Side-chain swaps in a minibinder for a Streptomyces SseB-like protein

The starting design is an 85-residue helical minibinder, modelled against a type III secretion system SseB-like protein from Streptomyces.

Target sequence: MQTTPQGDPVWTPQDQRLPADLVERVSRVLRHVGLPLAHENDDVGVFLTRGDGQPMNAPEPADHVALSWHTPPALFDAADQEGGGGPTARLMCAVDDAMEATLREVLAAAGLHVAPHPATETLAVWPAPPR

Starting design: SILEQKVLFIFEYFLFLYLAFKKGEKLSEEQIDSLIKLVKELSEEFKEIKEEGKLEEVKLEYFFFSELSRKVFKFLVKYFEEKNN

Predicted complex (target, then binder):
């Protein structure tokens, strides 16, 4: 008799040294408009990351929050098995592009500054500039 | 850690190729094959760690690599689409 491997670990914004106030604000906007947050690898929704290319133990907290859209794991697995030239991979990329455009529009409308991060071009959010 | 070093190396290599690709530079098949191989080999290492029930011990490396793998996959889809035009 043996045990199965444990499930995937839960990811937190604190693990990445993300600014707590900004994380809370972004999360609140996303929940208010009905967009799901992803907290572990297999969740569907907006995954909050550092996305600036810094080492995992970087000494400084981020001044931003980067965003990625997580599709269902089955979709990713199917695209991977089918190969990068297949229709499932193209569908997954199209969803990713559409959700990034949506996140840019929604968060900007909520008063946040949204742009690709200069180091990585990952979509990221900063507090709005002062008036 | 050795695992962190591997993840960061693949990330830096991917970023170099990605930015070159966006500038319109032609990437060699050898460069692309090397990226694919590095990602697949490290994916197998994480699979083994997960099967041993030790994934929590390398949580940051795992999530960093998971996000990197998604970006690499999207990049490869776009690379091969352009190559086939």
């Amino acid at each position: 008799m043996q045990t199965t491997p444990q499930g995937d670990p839960v990811w937190t914004p604190q693990d990445q040294r993300l600014p707590a106030d900004l994380v809370e604000r972004v999360s609140r906007v996303l929940r208010h408009v009905g967009l799901p947050l992803a907290h572990e690898n297999d969740d569907v929704g907006v995954f909050l990351t550092r996305g600036d290319g810094q080492p995992m133990n970087a000494p400084e907290p981020a001044d931003h929050v980067a965003l990625s859209w997580h599709t269902p794991p089955a979709l990713f697995d199917a695209a991977d098995q089918e190969g990068g030239g297949g229709p499932t991979a193209r569908l997954m990329c199209a969803v990713d592009d559409a959700m990034e455009a949506t996140l840019r529009e929604v968060l900007a409308a909520a008063g946040l500054h949204v742009a690709p991060h200069p180091a990585t071009e990952t979509l990221a959010v900063w507090p709005a500039p002062p008036r | 850690s050795i695992l962190e070093q591997k993840v960061l190396f693949i990330f830096e290599y991917f970023l170099f190729l990605y930015l070159a690709f966006k500038k319109g530079e032609k990437l060699s098949e050898e460069q692309i094959d090397s990226l694919i191989k590095l990602v697949k080999e490290l994916s197998e290492e994480f699979k083994e760690i997960k099967e041993e029930g030790k994934l929590e011990e390398v949580k940051l490396e795992y999530f960093f690599f998971s996000e990197l793998s998604r970006k690499v996959f999207k990049f490869l889809v776009k690379y091969f689409e352009e190559k086939n035009n």

Binder helix 3 makes most of the contacts, running from the target's loop around Pro9, across strand residues Phe47 and His70, to the helix bearing Asp96 and Asp97. Helix 1 lies against target Met56 and Glu121, while helix 2 reaches target Asp8.

All structures and outcomes here are computed, not measured. Every swap is in the binder, and each candidate is compared with the reference, the best design up to that point.

1. Problem: Would dropping Lys74Ser, in helix 3, from the panel mean missing a better binder? Solution: No, predicted binding declines. Lys74 rests against target Cys93 and Asp96 and forms salt bridges with Asp96 and Asp97. Serine only grazes Cys93, although binder Lys78 now reaches that residue. Losing reach and charge at this acidic patch may be the cost in this particular design. Lys74 stays.

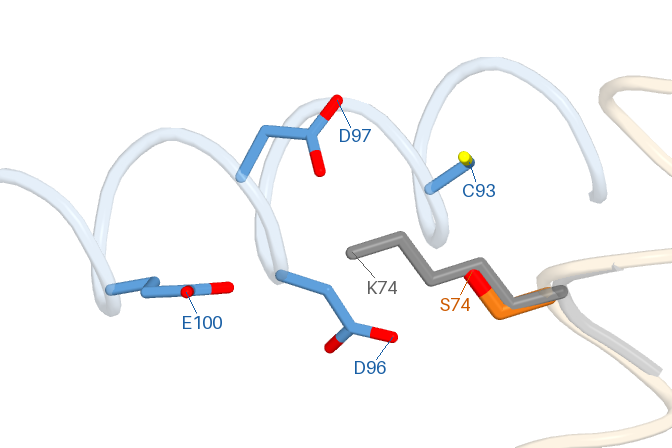
Lys74Ser near target Cys93, Asp96 and Asp97, with the old side chain gray, the new one orange and target residues blue. Here and below, any dashes link polar atoms that lie close in one sampled model; a bond that most other predictions lack is treated as absent in the text.

2. Problem: Is the candidate with Glu4Ile in helix 1 and Ser66His in helix 3 better, worse or tied? Solution: Worse, by prediction. His66 lies more fully against target Asn41 than serine does, but Ile4 loses glutamate's contact with target Met56. Binder Val7 also leaves Met56, Tyr18 leaves target Glu121, and Tyr62 loses its hydrogen bond to Asn41. Neither swap can be blamed individually, and neither is kept.

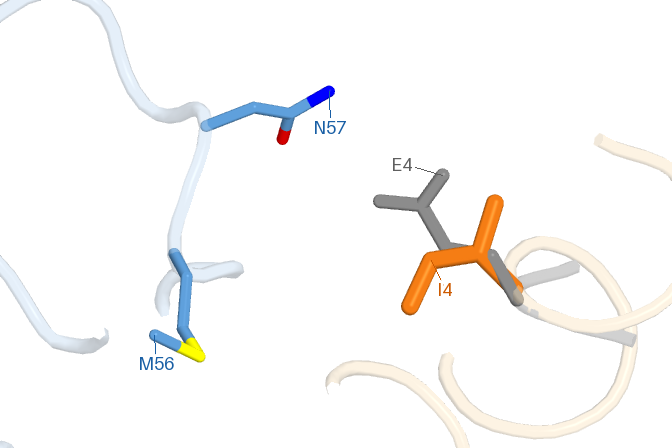
Glu4Ile beside target Met56 and Asn57.

3. Problem: How does Glu4Asp affect the favourability of binding? Solution: It is predicted to change little. The shorter acid still touches target Met56, suggesting that glutamate's extra length is dispensable. Binder Leu15 and Leu19 gain contacts with target Thr120 and Glu121, without a clear benefit. The reference stands.

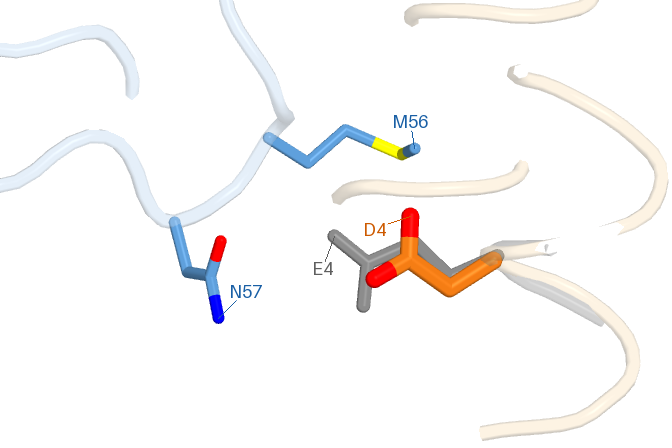
Glu4Asp beside target Met56 and Asn57.

4. Problem: Does Lys50Val, in helix 2, make a weaker binder? Solution: Yes, it is predicted to be weaker. Lysine's salt bridge to target Asp8 goes, and valine finds no lasting partner. Binder Tyr62, Glu67 and Lys74 also lose interactions with target Asn41, Thr49 and Asp96, respectively. Valine's branched side chain suits helices poorly and may disturb the fit, so the missing bridge need not be the cause. The swap is discarded.

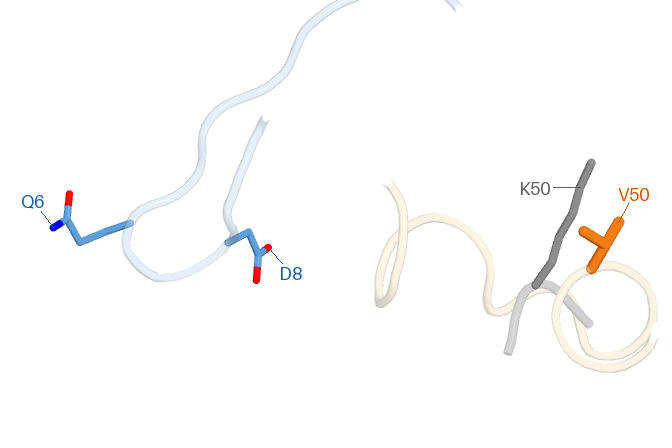
Lys50Val near target Gln6 and Asp8.

5. Problem: If Phe73Tyr, in helix 3, is left out, is a better binder overlooked? Solution: No, predicted binding is about the same. Phenylalanine nestles among target Phe76, Ala79, Asp80, Ala89 and Met92. Tyrosine keeps Phe76 and Met92 and hydrogen-bonds to the Asp80 backbone, apparently trading some nonpolar contact for a polar one. The reference is unchanged.

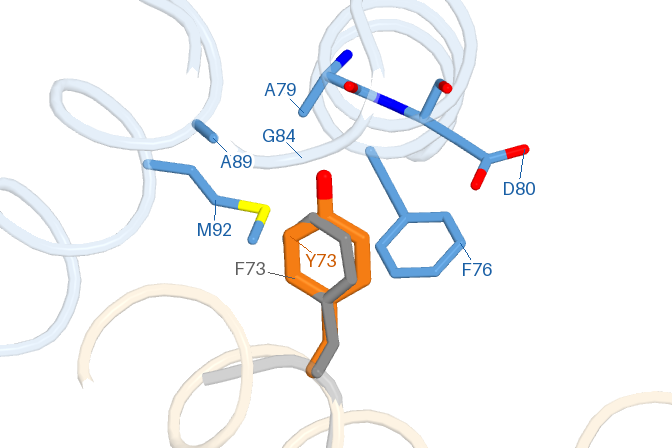
Phe73Tyr among target Phe76, Ala79, Asp80, Ala89 and Met92.

6. Problem: Which tag fits Lys22Val, in helix 1: better, worse or tie? Solution: Worse, and the predicted drop is large. Lys22 lies along target Glu121 and pairs with its charge. With valine, the complex cannot be placed reliably, so its contacts are unknown. A short, neutral side chain cannot make that salt bridge, which may help position the binder. Lys22 remains.

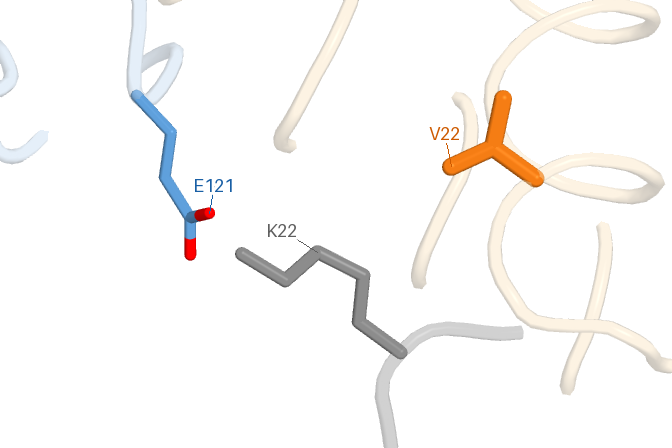
Lys22Val, overlaid on the reference pose, near target Glu121.

7. Problem: What does Lys50Glu do to the favourability of binding? Solution: The prediction is essentially unaffected. Glutamate gives up the bridge to target Asp8 and has no steady partner. Binder Leu15 gains target Thr120, while Tyr62 leaves target Pro9. Since even charge reversal is tolerated, the lost bridge alone is unlikely to explain valine's result. The reference keeps Lys50.

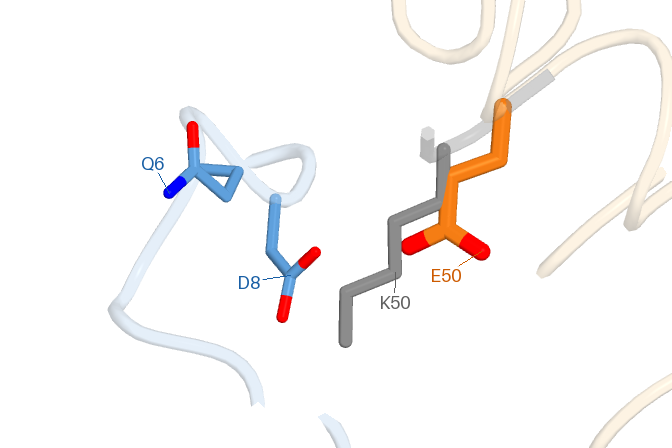
Lys50Glu near target Gln6 and Asp8.

8. Problem: Does Phe80Arg, near the end of helix 3, weaken binding? Solution: No, it is predicted to strengthen it. Phenylalanine has no consistent contact with the target, whereas arginine hydrogen-bonds to the backbone of target Gly83. A glycine-rich loop leaves its backbone accessible, which plausibly suits a long hydrogen-bond donor. This candidate becomes the reference.

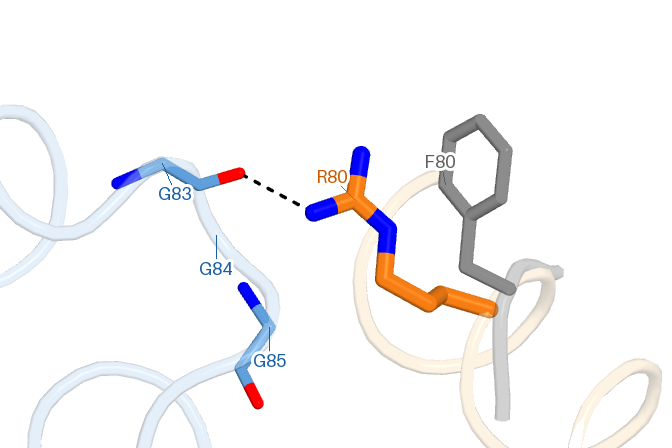
Phe80Arg beside target Gly83, Gly84 and Gly85.

9. Problem: Would passing over Leu19Phe, in helix 1, mean missing a better binder? Solution: Yes, it is predicted to bind better. Leucine only brushes target Glu121, while phenylalanine settles against it. The broad ring probably covers the nonpolar part of that side chain, outweighing the contact lost between binder Leu8 and target Met56. Phe19 joins Arg80 in the reference.

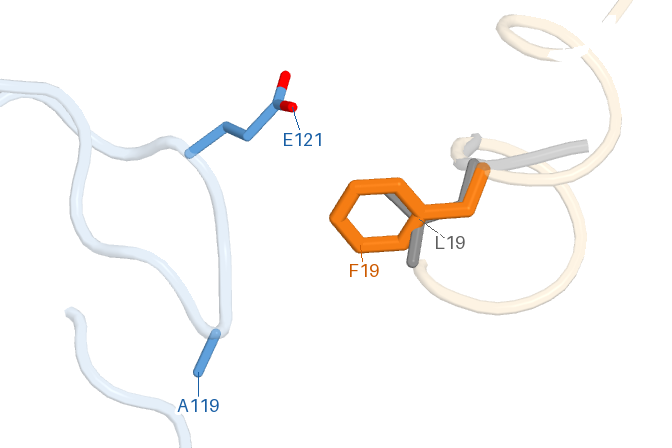
Leu19Phe beside target Ala119 and Glu121.

10. Problem: Does Glu4Ala count as better, worse or a tie? Solution: A predicted tie. In this reference, Glu4 both touches target Met56 and hydrogen-bonds to its backbone. Alanine keeps only the touch, and binder Phe73 loses target Gly84. The hydrogen bond therefore seems to matter little. The swap is not adopted.

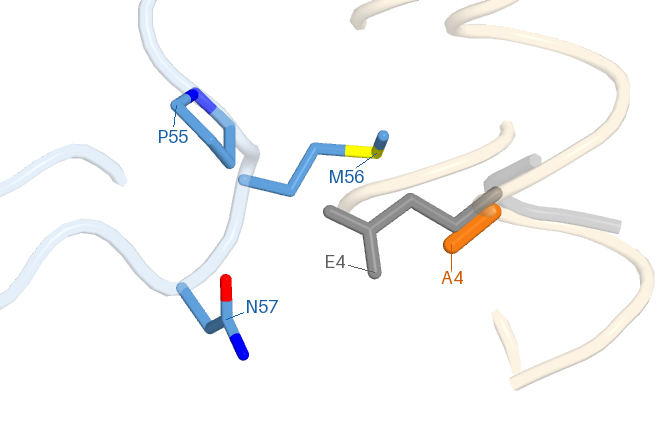
Glu4Ala near target Pro55, Met56 and Asn57.

11. Problem: How does binding respond to Glu4Pro and Phe11Leu in helix 1, together with Phe63Ile and Val77Thr in helix 3? Solution: Its predicted favourability goes up. Pro4 stays against target Met56 without the hydrogen bond, and Leu11 keeps target Gly53 but not Thr120. Ile63 holds target Trp11 and Phe47 while releasing Pro9, Glu40 and Asn41. Thr77 keeps target Cys93 and exchanges Gly84 for Ala89. Binder Glu67 and Phe73 lose target Thr49 and Gly84, respectively. These mostly diminished contacts do not explain the gain, and no single swap can take credit. All four enter the reference.

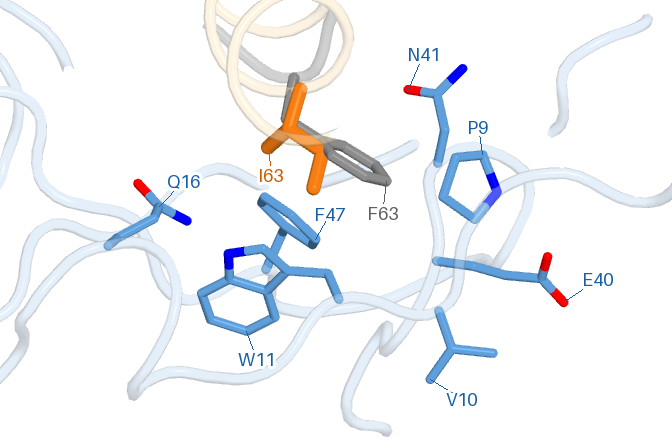
Phe63Ile near target Pro9, Trp11, Glu40, Asn41 and Phe47.

12. Problem: Do Glu67Ser and Glu81Arg, both in helix 3, make a weaker binder? Solution: Yes, weaker in the prediction. Glu67 lies against target Phe47 and hydrogen-bonds to Ser68 and His70, whereas serine just skims target Thr49. Arg81 loses glutamate's contact with target Arg90, perhaps through charge repulsion. Binder Arg70 also loses hydrogen bonds to target Asn41 and His70, and Lys74 its bridge to target Asp96, though Phe73 regains target Gly84. Either swap could be responsible, and both are set aside.

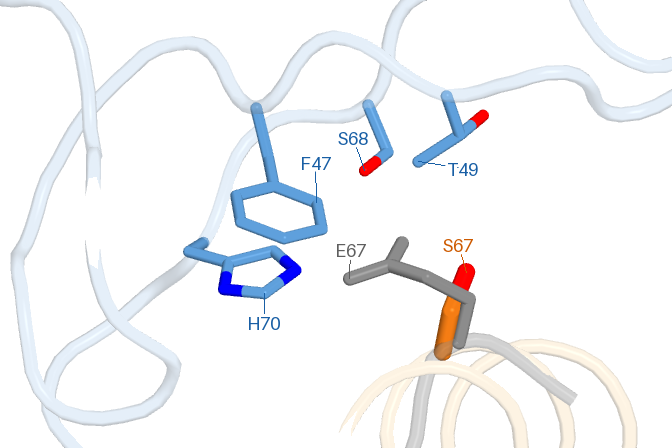
Glu67Ser near target Phe47, Thr49, Ser68 and His70.

13. Problem: A candidate combines Val7Asp in helix 1 with Ser66Gly, Lys74His and Thr77Val in helix 3. Would dropping it forfeit a better binder? Solution: No, it is expected to bind about equally. Asp7 leaves target Met56, and hydrogen bonds to target Asn41 are lost at binder positions 62, 66 and 70. His74 replaces lysine's salt bridges with a hydrogen bond to target Asp97, while Val77 keeps target Ala89 and Cys93. The contacts do not reveal why these losses are tolerated. The reference stands.

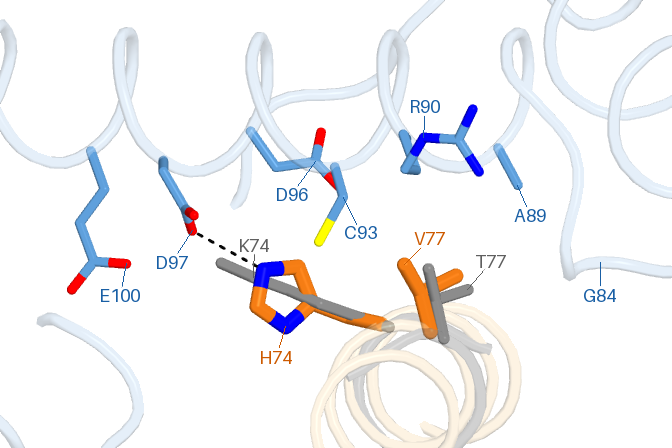
Lys74His and Thr77Val near target Ala89, Cys93, Asp96 and Asp97.

14. Problem: Better, worse or tie for Lys74Arg? Solution: The prediction is a tie. Arginine still rests on target Cys93 and Asp96, but its salt bridges go to Asp97 and Glu100 instead of Asp96 and Asp97. The acidic patch seems to accommodate either positive side chain. Lys74 is retained.

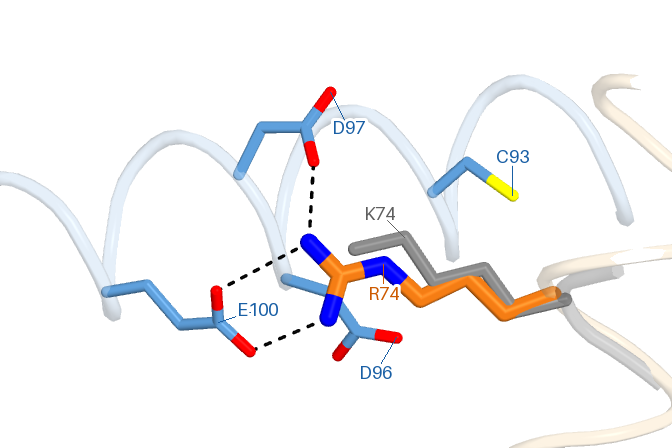
Lys74Arg facing target Cys93, Asp96, Asp97 and Glu100.

15. Problem: How do Leu8Gln in helix 1 and Phe73Leu in helix 3 affect the favourability of binding? Solution: It is predicted to rise. Leu8 hardly reaches target Pro55, whereas glutamine lies against it and hydrogen-bonds to the target's Gly53 backbone. Leu73 keeps target Phe76, Ala79 and Met92, exchanging Ala89 for Asp80. Binder Arg70 and Lys71 gain contacts with target Phe76 and Thr122, and Thr77 bonds to the target's Gly85 backbone. The new backbone bonds may help, but the two swaps' contributions cannot be separated. Both go into the reference.

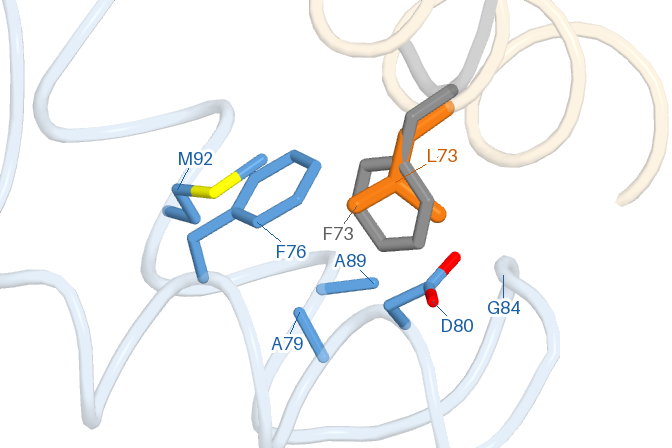
Phe73Leu among target Phe76, Ala79, Asp80, Ala89 and Met92.

16. Problem: Is binding weaker with Leu55Met and Glu81Asp, both in helix 3? Solution: No, predicted binding hardly moves. Methionine covers target Pro9 as leucine does, and Asp81 turns a simple contact with target Arg90 into a salt bridge. Binder Leu60 replaces Phe64 against target Gln16, while Tyr62 loses its bond to target Asn41 and Arg80 its contact with target Gly85. Gains and losses may cancel. Neither swap is kept.

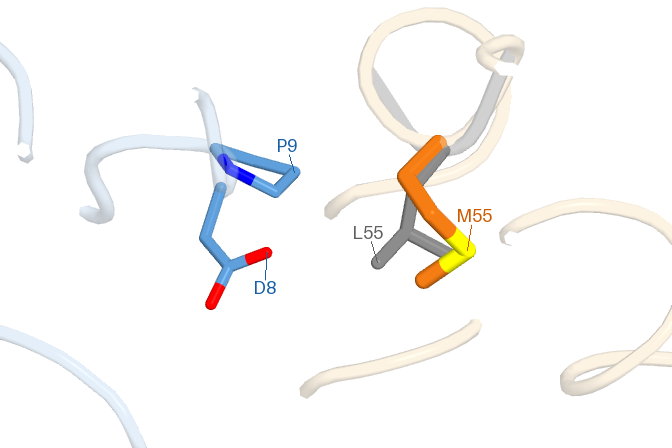
Leu55Met beside target Asp8 and Pro9.

17. Problem: Would omitting Leu73Met mean missing a better binder? Solution: No, modelled binding is similar. Methionine keeps target Phe76, Ala79 and Asp80 but loses Met92. Binder Leu60 gains target Gln16, and Arg80 slips from target Gly85. This pocket appears to accept several sizeable, largely nonpolar side chains. Leu73 stays.

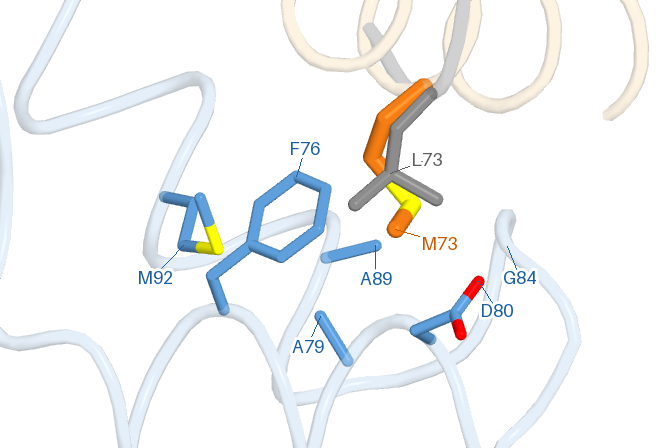
Leu73Met among target Phe76, Ala79, Asp80 and Met92.

18. Problem: Are Lys50Ser and Lys74Ser together better, worse or tied? Solution: Tied, by prediction. Their salt bridges to target Asp8, Asp96 and Asp97 disappear, and Ser74 only grazes target Cys93. Binder Lys59 loses its bond to the target's Val10 backbone, and Phe64 leaves target Gln16. Lys74Ser alone sets back the starting design, so its cost seems to depend on the rest of the binder, for reasons the contacts leave unclear. The reference is unchanged.

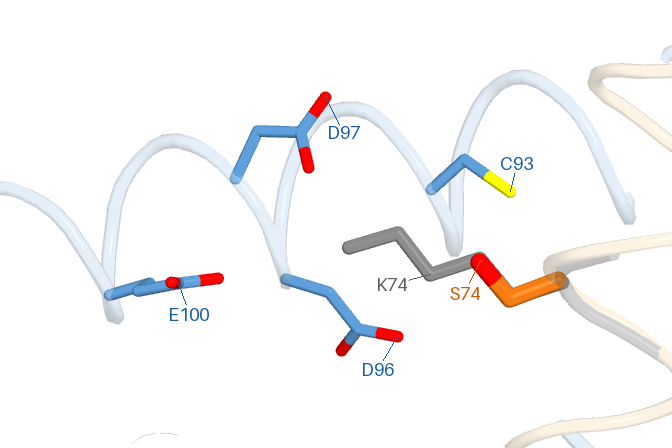
Lys74Ser near target Cys93, Asp96 and Asp97.

The best design overall is candidate 15, carrying Glu4Pro, Leu8Gln, Phe11Leu, Leu19Phe, Phe63Ile, Phe73Leu, Val77Thr and Phe80Arg. It is predicted to bind far better than the start, with a confidently modelled interface.

Final design: SILPQKVQFILEYFLFLYFAFKKGEKLSEEQIDSLIKLVKELSEEFKEIKEEGKLEEVKLEYIFFSELSRKVLKFLTKYREEKNN

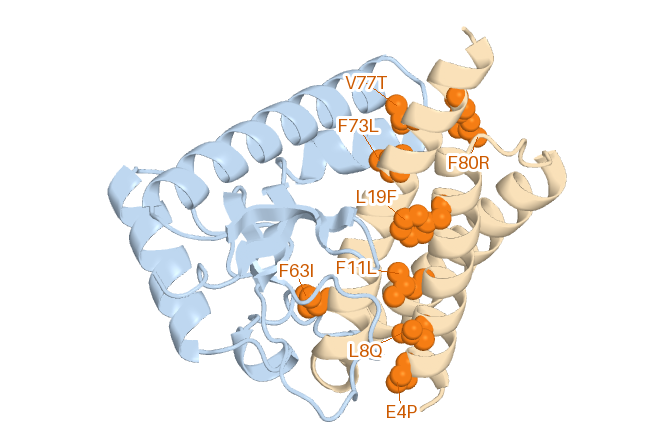
The whole final complex, with the target pale blue, the binder pale orange and side chains that differ from the start as orange spheres.

The predictions favor a helix 3 that matches alternating nonpolar and polar patches. Binder Leu60 and Ile63 cover target Trp11, with Ile63 also meeting Phe47, and a sizeable nonpolar residue at 73 sits against target Phe76 and Met92. Between them, binder Glu67 and Arg70 supply hydrogen bonds around target Ser68, His70 and Asn41. Lysine or arginine at 74 suits the target's acidic helix, though that charge is not always needed.

At the edges, the predictions favor Arg80 reaching the target's glycine-rich loop, and Phe19 and Lys22 meeting target Glu121. Binder Gln8 and Thr77 also bond to target backbone, but their individual value is untested. Position 4 accepts several small side chains, and position 50 needs no positive charge.

The predictions argue most strongly against valine at 22. They also disfavor valine at 50, Glu4Ile with Ser66His, and Glu67Ser with Glu81Arg, and they suggest caution with serine at 74.